# Side-chain replacements in a minibinder against a DUF4864 protein

The target is a DUF4864 domain-containing protein from Alphaproteobacteria.

Target sequence: MRSVLFAGVSFFLLSFPAIAQKEPVTSVIGSQFAAFLNNDAETAFTYASPNIRRIFGTPERFGEMVQQGYPMVWRPAEVRYLDLREVAGSLWQRVMITDQSGAVHLLDYQMVNLESGWKINAVHLLKGQADSV

Starting minibinder: SLIPASELATEEEIKIYGKFFAINFGVEDEKDIEEAGEIALKEVKKEGEFKSFAGLLKFFFDLVKKFAEKVREEEEARQ

Computed backbone of the complex, before any changes:
């Protein structure tokens, strides 16, 4: 019977952490969007995880990566935060971005919680709702 | 004013970029992720020169995105 009590407490704690983390998570993502819009790759790079920072090395190379690979992230016209899910110890925030041409994109942001705060570890570009044809 | 690819990124960096973006485009199989790195390196070397680091990345993203889409479609077809 001791295991049942412990499991019940753990269940309640797991339910609350995901809900409580949406605002901190979307705050980080939104700060990075604001930094891109201000041409501030240095500030934007501070929100990238250590793995991303290691791969690109500098804010300049990171900014070029975003500009070329994720133009809707580089220059969003409108951003809407959808559901937040926990998968295998990471939080995934779905983000709907309307780009400057009016096209709509869906992205999944993998968020990791480090001692330095929440960081963006991956951005999966989903099958978009593009307005072409 | 084209720049040799070797002056813009090392071979190791290009392979790492290929794997990173394959993962971000939804490739899950480790062999396919590794292949993305090798294909990226092979095709960047074949192209040889680029206007800038941005030009290298654009060529590279288009390539790896198409590879990742093909791999995901093939995996789904086998299910």
């Amino acid at each position: 019977m001791r295991s049942v009590l412990f499991a019940g407490v753990s269940f309640f704690l797991l339910s609350f952490p995901a809900i409580a983390q949406k605002e901190p998570v979307t705050s980080v993502i939104g700060s990075q969007f604001a930094a891109f819009l201000n041409n501030d790759a240095e500030t934007a790079f501070t929100y990238a995880s250590p793995n991303i920072r290691r791969i690109f090395g500098t804010p300049e190379r990171f900014g070029e990566m975003v500009q070329q690979g994720y133009p809707m992230v580089w220059r969003p016209a409108e951003v809407r935060y959808l559901d937040l899910r926990e998968v295998a110890g990471s939080l995934w925030q779905r983000v709907m971005i309307t780009d400057q041409s009016g096209a709509v994109h869906l992205l999944d942001y993998q968020m990791v919680n480090l001692e330095s705060g929440w960081k963006i570890n991956a951005v999966h570009l989903l099958k978009g709702q593009a307005d072409s044809v | 004013s084209l720049i040799p690819a070797s002056e813009l990124a090392t071979e190791e960096e290009i392979k790492i970029y290929g794997k990173f973006f394959a993962i971000n485009f939804g490739v899950e199989d480790e062999k396919d992720i590794e292949e993305a790195g090798e294909i990226a390196l092979k095709e960047v070397k074949k192209e040889g020169e680029f206007k800038s680091f941005a030009g290298l990345l654009k060529f590279f993203f288009d390539l790896v995105k198409k590879f990742a889409e093909k791999v995901r479609e093939e995996e789904e077809a086998r299910q």

All structures and binding effects here are computed predictions, and none comes from an experiment.

## Binder helix 3

The p.Ala54Gly variant is predicted to be a stronger binder than the starting design. Ala54, in the binder's third helix, rests against target Gln68, whereas glycine only grazes Gln68 and Glu64. Since deleting a methyl group helps, the likely reading is that space is tight here. This variant becomes the working design, on which further replacements are made.

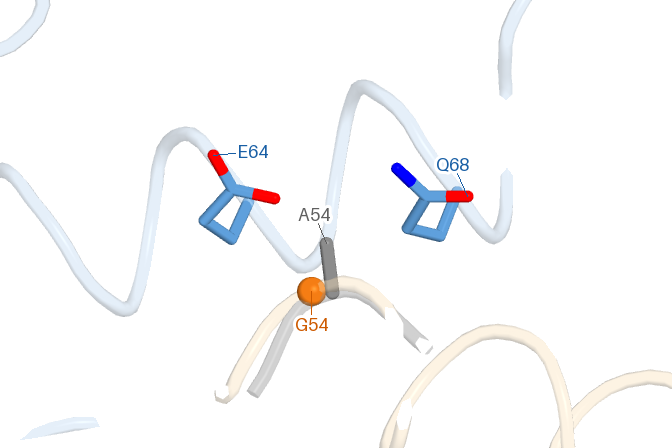
The p.Ala54Gly site, with the old residue in gray, the new one in orange, and target Glu64 and Gln68 in blue. In every panel, a dashed line is a polar contact in that particular model; the text counts only contacts that most of the models share.

Bearing p.Lys65Glu, the binder is predicted to hold the target with about the same strength. Neither side chain at this helix 3 position makes a lasting target contact, which probably explains why the charge reversal is tolerated. Binder Arg72 comes near the similarly charged target Lys127, at no evident net cost. The working design keeps Lys65.

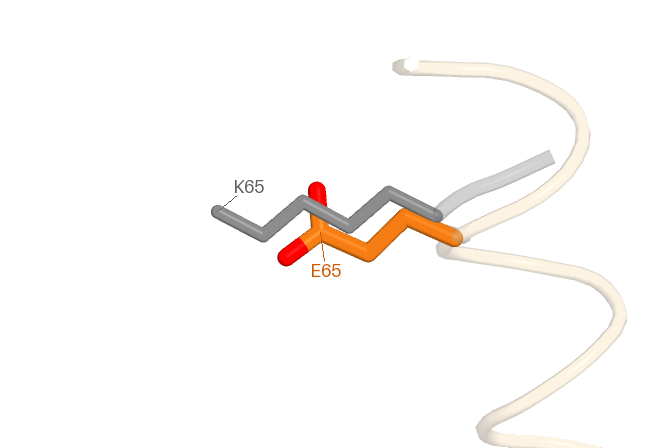
The p.Lys65Glu site, with no target residue near enough to draw.

## The aromatic face of helix 1

The replacement p.Phe20Ala is classed by prediction as strongly affinity-reducing. The Phe20 ring lies against target Ile55 and Phe56, and alanine is too short to keep hold of either. The loss of buried hydrophobic surface is the natural explanation, and Phe20 stays.

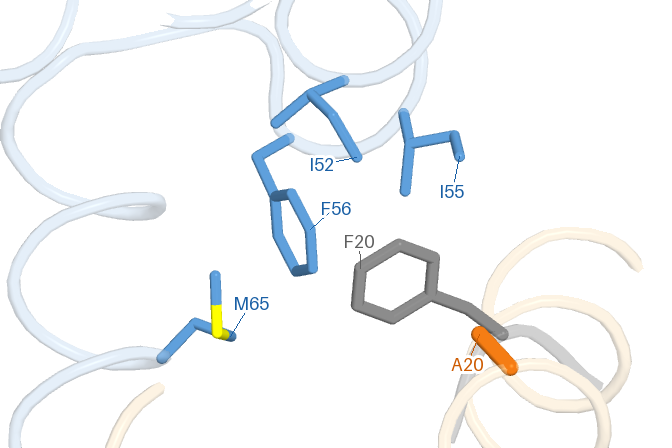
The p.Phe20Ala site with target Ile52, Ile55, Phe56 and Met65.

In the design with p.Tyr17Leu and p.Glu76Trp, modelled binding is weaker than in the working design. Tyr17 covers target Ile55 and Phe56 and hydrogen-bonds to Arg61, while leucine retains only Phe56. Position 76, in helix 3, has no stable target contact before or after. That points to the tyrosine, although this pair cannot separate the two effects. Neither replacement is kept.

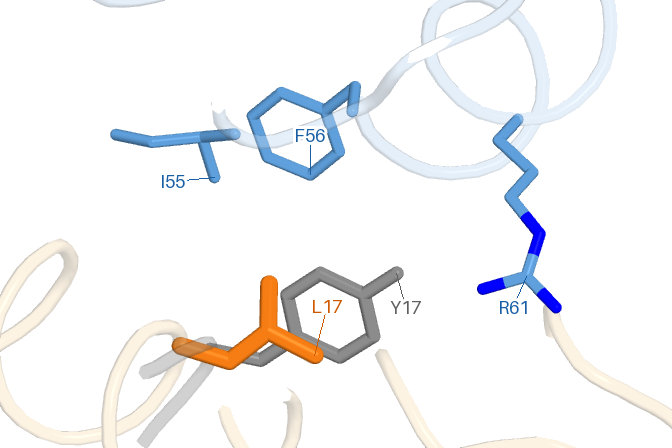
The p.Tyr17Leu site with target Ile55, Phe56 and Arg61.

## Along the target helix from Arg61 to Gln68

What p.Gly54Lys does is sharply reduce predicted binding. Lysine presses against target Glu64 and Gln68, which glycine only brushes. A positive charge beside Glu64 looks attractive, but no salt bridge appears, and the extra bulk plausibly hinders a close approach of the helices. Gly54 stays.

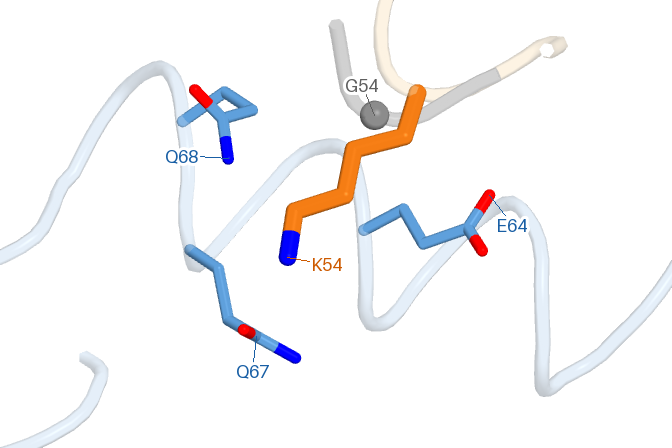
The p.Gly54Lys site with target Glu64, Gln67 and Gln68.

Comparing p.Leu8Asp with the working design, the predicted advantage goes to the working design by a wide margin. This binder loop residue hydrogen-bonds to target Arg61 through its backbone in both versions, and the variant even gains a salt bridge from binder Glu76 to target Lys127. The contacts do not explain the loss. Leucine may help seat the loop against the binder itself, and it is retained.

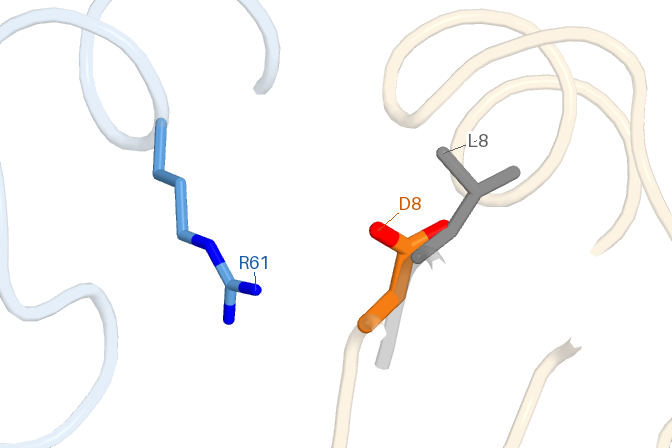
The p.Leu8Asp site with target Arg61.

The p.Phe53Met variant is predicted to be a weaker binder than the working design. Phe53, in helix 3, lies against target Arg61 and Glu64, and methionine reaches both as well. The difference may be one of shape, with a flat, rigid ring supporting those long side chains better than a flexible thioether does. Phe53 is kept.

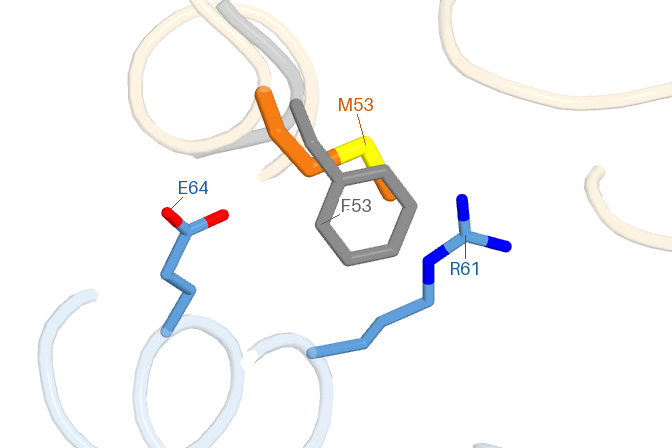
The p.Phe53Met site with target Arg61 and Glu64.

Carrying p.Phe53Glu, the binder is expected to bind far less strongly. Glutamate might in principle pair with target Arg61, but this complex cannot be modelled reliably, so its contacts are unknown. Losing the ring's packing against Arg61 and Glu64 is only a possible cause. The variant is set aside.

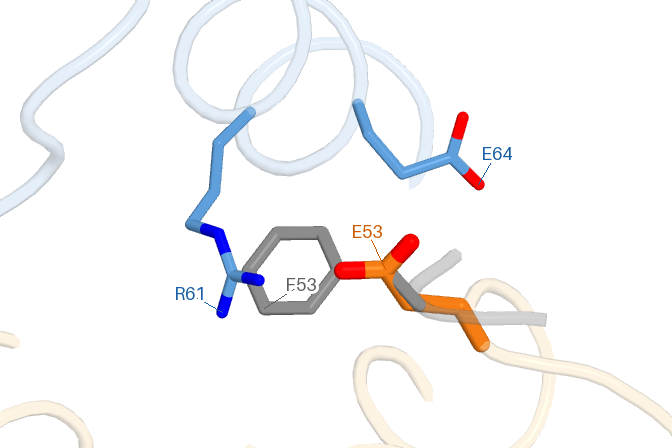
The p.Phe53Glu site with target Arg61 and Glu64.

## The middle of helix 3 and its neighbours

The replacement p.Phe60Ile is computed to be affinity-enhancing. Neither residue at this helix 3 position holds a contact with the target, so the effect is presumably indirect. Next door, binder Phe61 gains a contact with target Tyr70, while binder Leu57 loses its contact with target Gln68. A change in the binder's internal packing could account for both. Ile60 joins Gly54 in the working design.

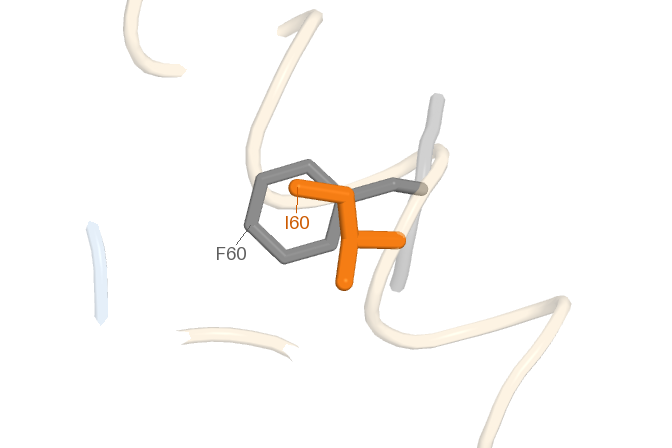
The p.Phe60Ile site, with no target residue close enough to show.

In the p.Phe61Gln variant, the predicted association is weaker than in the working design. The Phe61 ring sits against target Gly69 and Tyr70. Glutamine still touches Gly69 and hydrogen-bonds to its backbone, but gives up Tyr70. Elsewhere, binder Gly54 gains a backbone hydrogen bond to target Glu64, while binder Phe21 and Leu57 let go of target Met65 and Glu64, respectively. The new polar bonds apparently do not repay the lost packing, and Phe61 remains.

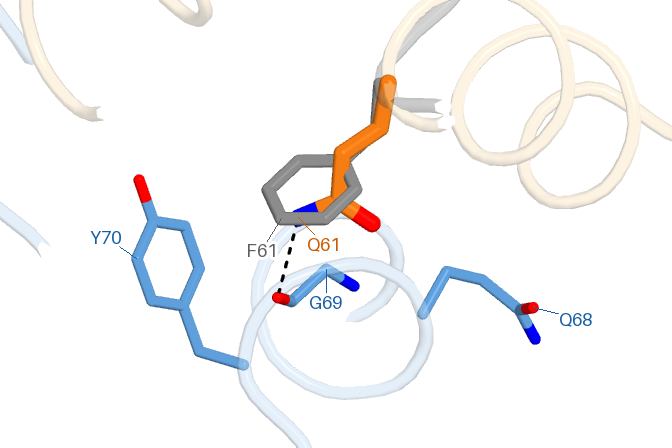
The p.Phe61Gln site with target Gln68, Gly69 and Tyr70.

Together, p.Gly54Arg and p.Arg72Trp cut predicted binding substantially. Arg54 leans on target Gln68, Trp72 loses the glancing contact that Arg72 makes with target Lys127, and binder Phe61 parts from target Tyr70. Crowding at position 54 would agree with the alanine and lysine results, though neither helix 3 replacement is tested alone. Both are dropped.

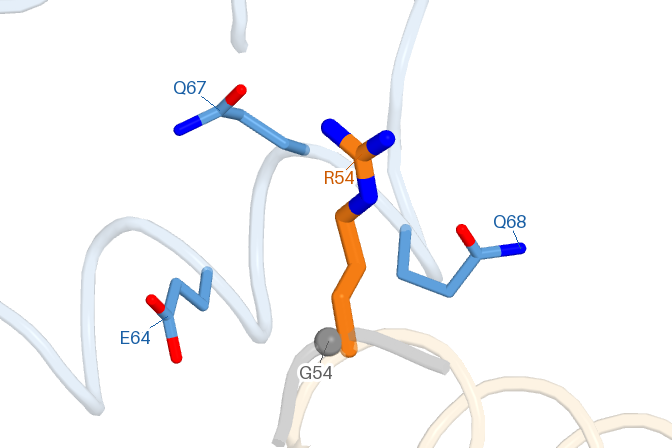
The p.Gly54Arg site with target Glu64, Gln67 and Gln68.

Between p.Tyr17Ile and the working design, predicted binding favors the working design. Back on helix 1, isoleucine behaves like leucine, keeping target Phe56 but losing Ile55 and the hydrogen bond to Arg61. Binder Phe53 also loses target Glu64, while binder Arg72 settles against target Lys127. An aliphatic side chain seems unable to replace tyrosine's reach and polar tip, so Tyr17 stays.

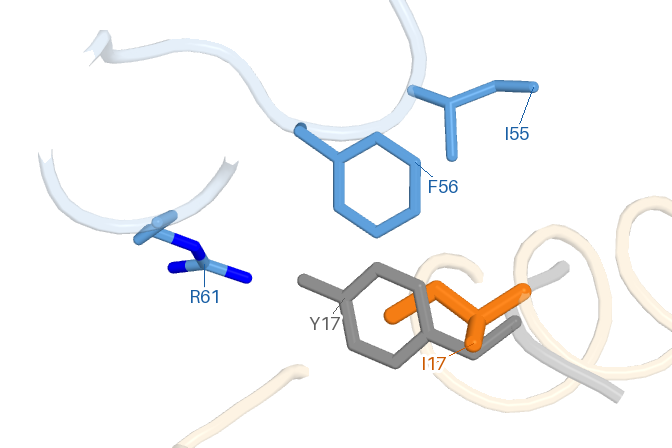
The p.Tyr17Ile site with target Ile55, Phe56 and Arg61.

The design with p.Lys58His and p.Phe61Leu is essentially no different from the working design in predicted binding. Histidine takes over lysine's contact with target Gln68. Leucine keeps target Gly69 and trades Tyr70 for Gln68, and binder Asn24 picks up target His124. Position 61 may therefore accept another hydrophobic residue, although the two replacements could be offsetting each other. Neither is carried forward.

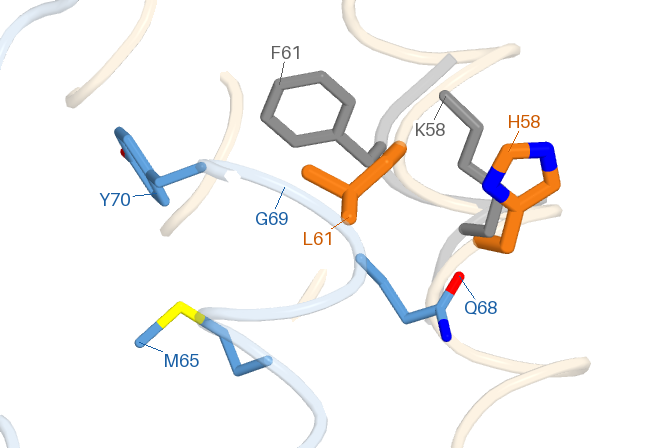
The p.Phe61Leu and p.Lys58His sites with target Met65, Gln68, Gly69 and Tyr70.

## Where helices 1 and 3 meet target Glu64 and Met65

With p.Phe53Glu, now on the Ile60 background, the binder is predicted to bind much less strongly. This time glutamate forms a salt bridge with target Arg61, but the ring's packing against Arg61 and Glu64 is gone, and binder Phe20 loses target Met65. The ion pair seems a poor exchange, perhaps because the carboxylate is costly to desolvate and lies near the acidic Glu64. The working design is unchanged.

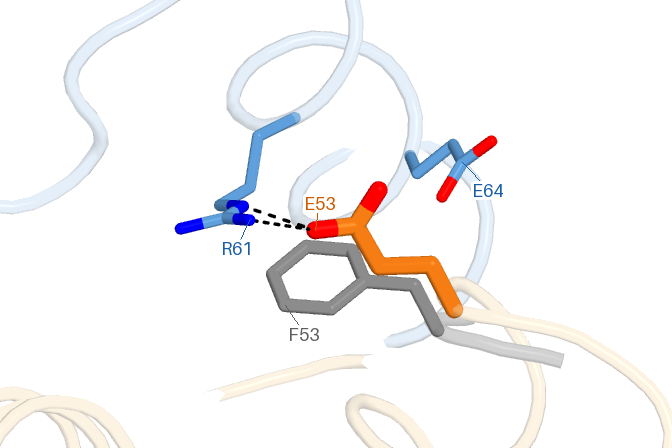
The p.Phe53Glu site with target Arg61 and Glu64.

The replacement p.Phe21Trp falls in the predicted affinity-enhancing class. Phe21, in helix 1, contacts only target Met65, while the larger indole spans Met65, Gly69 and Tyr70. Around it, binder Asn24 gains a hydrogen bond to target Tyr70, binder Phe61 shifts from Tyr70 to target Leu125, and binder Phe20 loses target Ile55. Tryptophan probably fills space that phenylalanine leaves open, and it enters the working design.

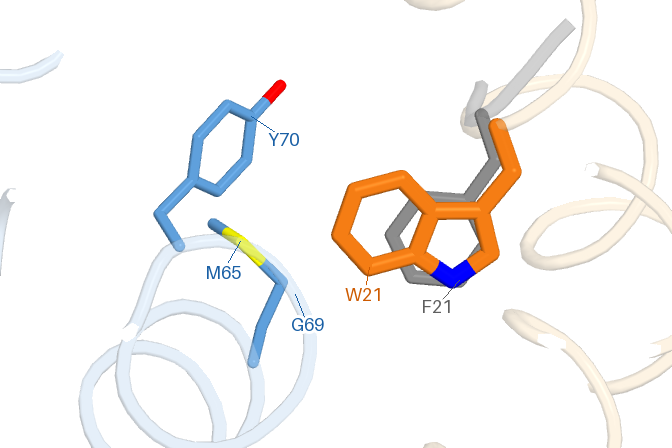
The p.Phe21Trp site with target Met65, Gly69 and Tyr70.

In the p.Phe53Asn variant, the modelled interaction is far weaker than in the working design. Asparagine hydrogen-bonds to target Glu64 in place of the ring's packing against Arg61 and Glu64. Binder Phe25 also loses target Leu125, and binder Leu57 loses target Met65. As with glutamate, a polar bond appears not to substitute for a broad nonpolar surface, and the replacement is discarded.

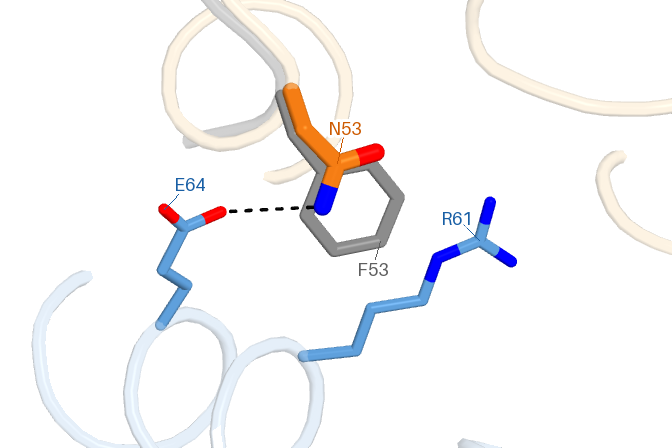
The p.Phe53Asn site with target Arg61 and Glu64.

The effect of p.Phe53Leu is a large drop in predicted binding. Leucine reaches target Arg61 but no longer Glu64, so hydrophobicity alone seems insufficient. Methionine, which touches both, costs less in its earlier comparison, suggesting that span matters along with ring shape. Phe53 again stays.

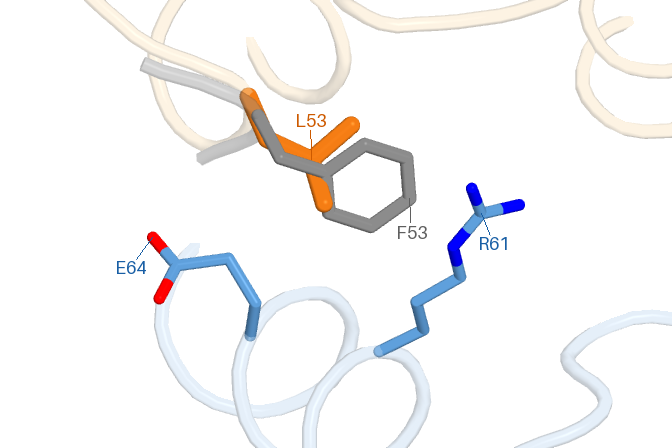
The p.Phe53Leu site with target Arg61 and Glu64.

Setting p.Asn24Gln plus p.Leu57Met against the working design, the predicted advantage goes to the variant. In helix 1, Gln24 keeps the hydrogen bond to the backbone of target Val123 and the main-chain bond with Leu125, but loses asparagine's packing against Val123 and its bond to Tyr70. In helix 3, Met57 keeps target Met65 and Gln68 and exchanges Glu64 for Phe56. Reaching that hydrophobic ring should suit methionine, but the gain cannot be assigned to either replacement alone. Both are kept.

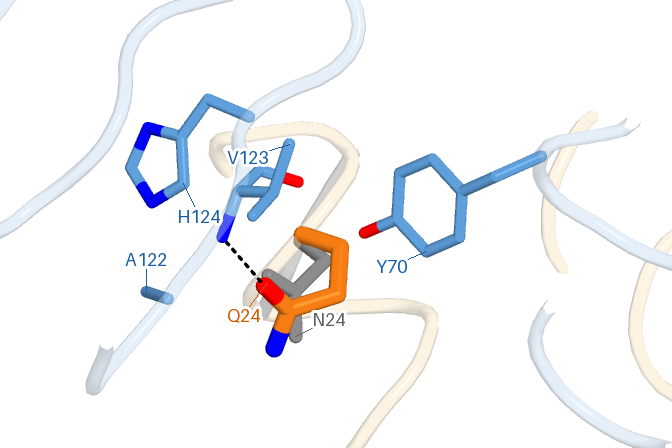
The p.Asn24Gln site with target Tyr70, Ala122, Val123 and His124.

## The whole interface

The best design combines p.Phe21Trp, p.Asn24Gln, p.Ala54Gly, p.Leu57Met and p.Phe60Ile. It is predicted to bind far better than the start, and its interface is modelled with confidence.

Final sequence: SLIPASELATEEEIKIYGKFWAIQFGVEDEKDIEEAGEIALKEVKKEGEFKSFGGLMKFIFDLVKKFAEKVREEEEARQ

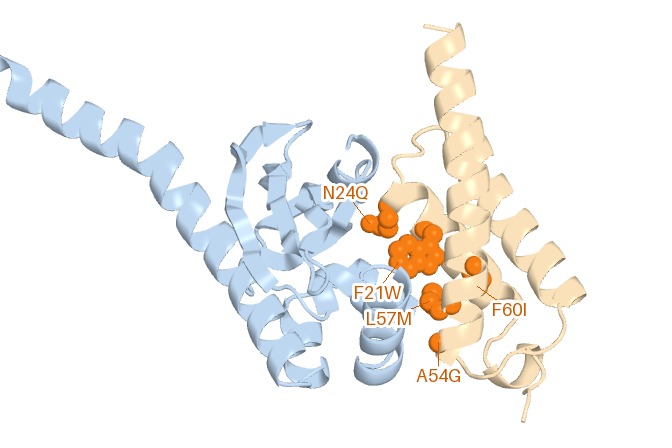
The final complex, with the target in pale blue, the binder in pale orange, and side chains that differ from the start as orange spheres.

The predictions favor an aromatic face on binder helix 1. Tyr17 covers target Ile55 and Phe56 while bonding to Arg61, Phe20 meets target Ile52, Phe56 and Met65, and Trp21 extends across target Met65, Gly69 and Tyr70. Polar contacts flank this face. On one side, binder Glu13 and the Leu8 backbone hold target Arg61. On the other, binder Ile23 and Gln24 hydrogen-bond to the target strand from Val123 to Leu125.

On binder helix 3, the predictions favor phenylalanine at 53, glycine at 54, and a hydrophobic residue at 61 over target Gly69. Met57 is favored in combination with Gln24, and Ile60 helps without a steady target contact of its own. They argue against adding bulk at 54, removing the rings at 17, 20 or 53, and putting aspartate at 8. At both 53 and 61, trading ring packing for a hydrogen bond or salt bridge lowers predicted binding, even where the target residues nearby are charged or polar.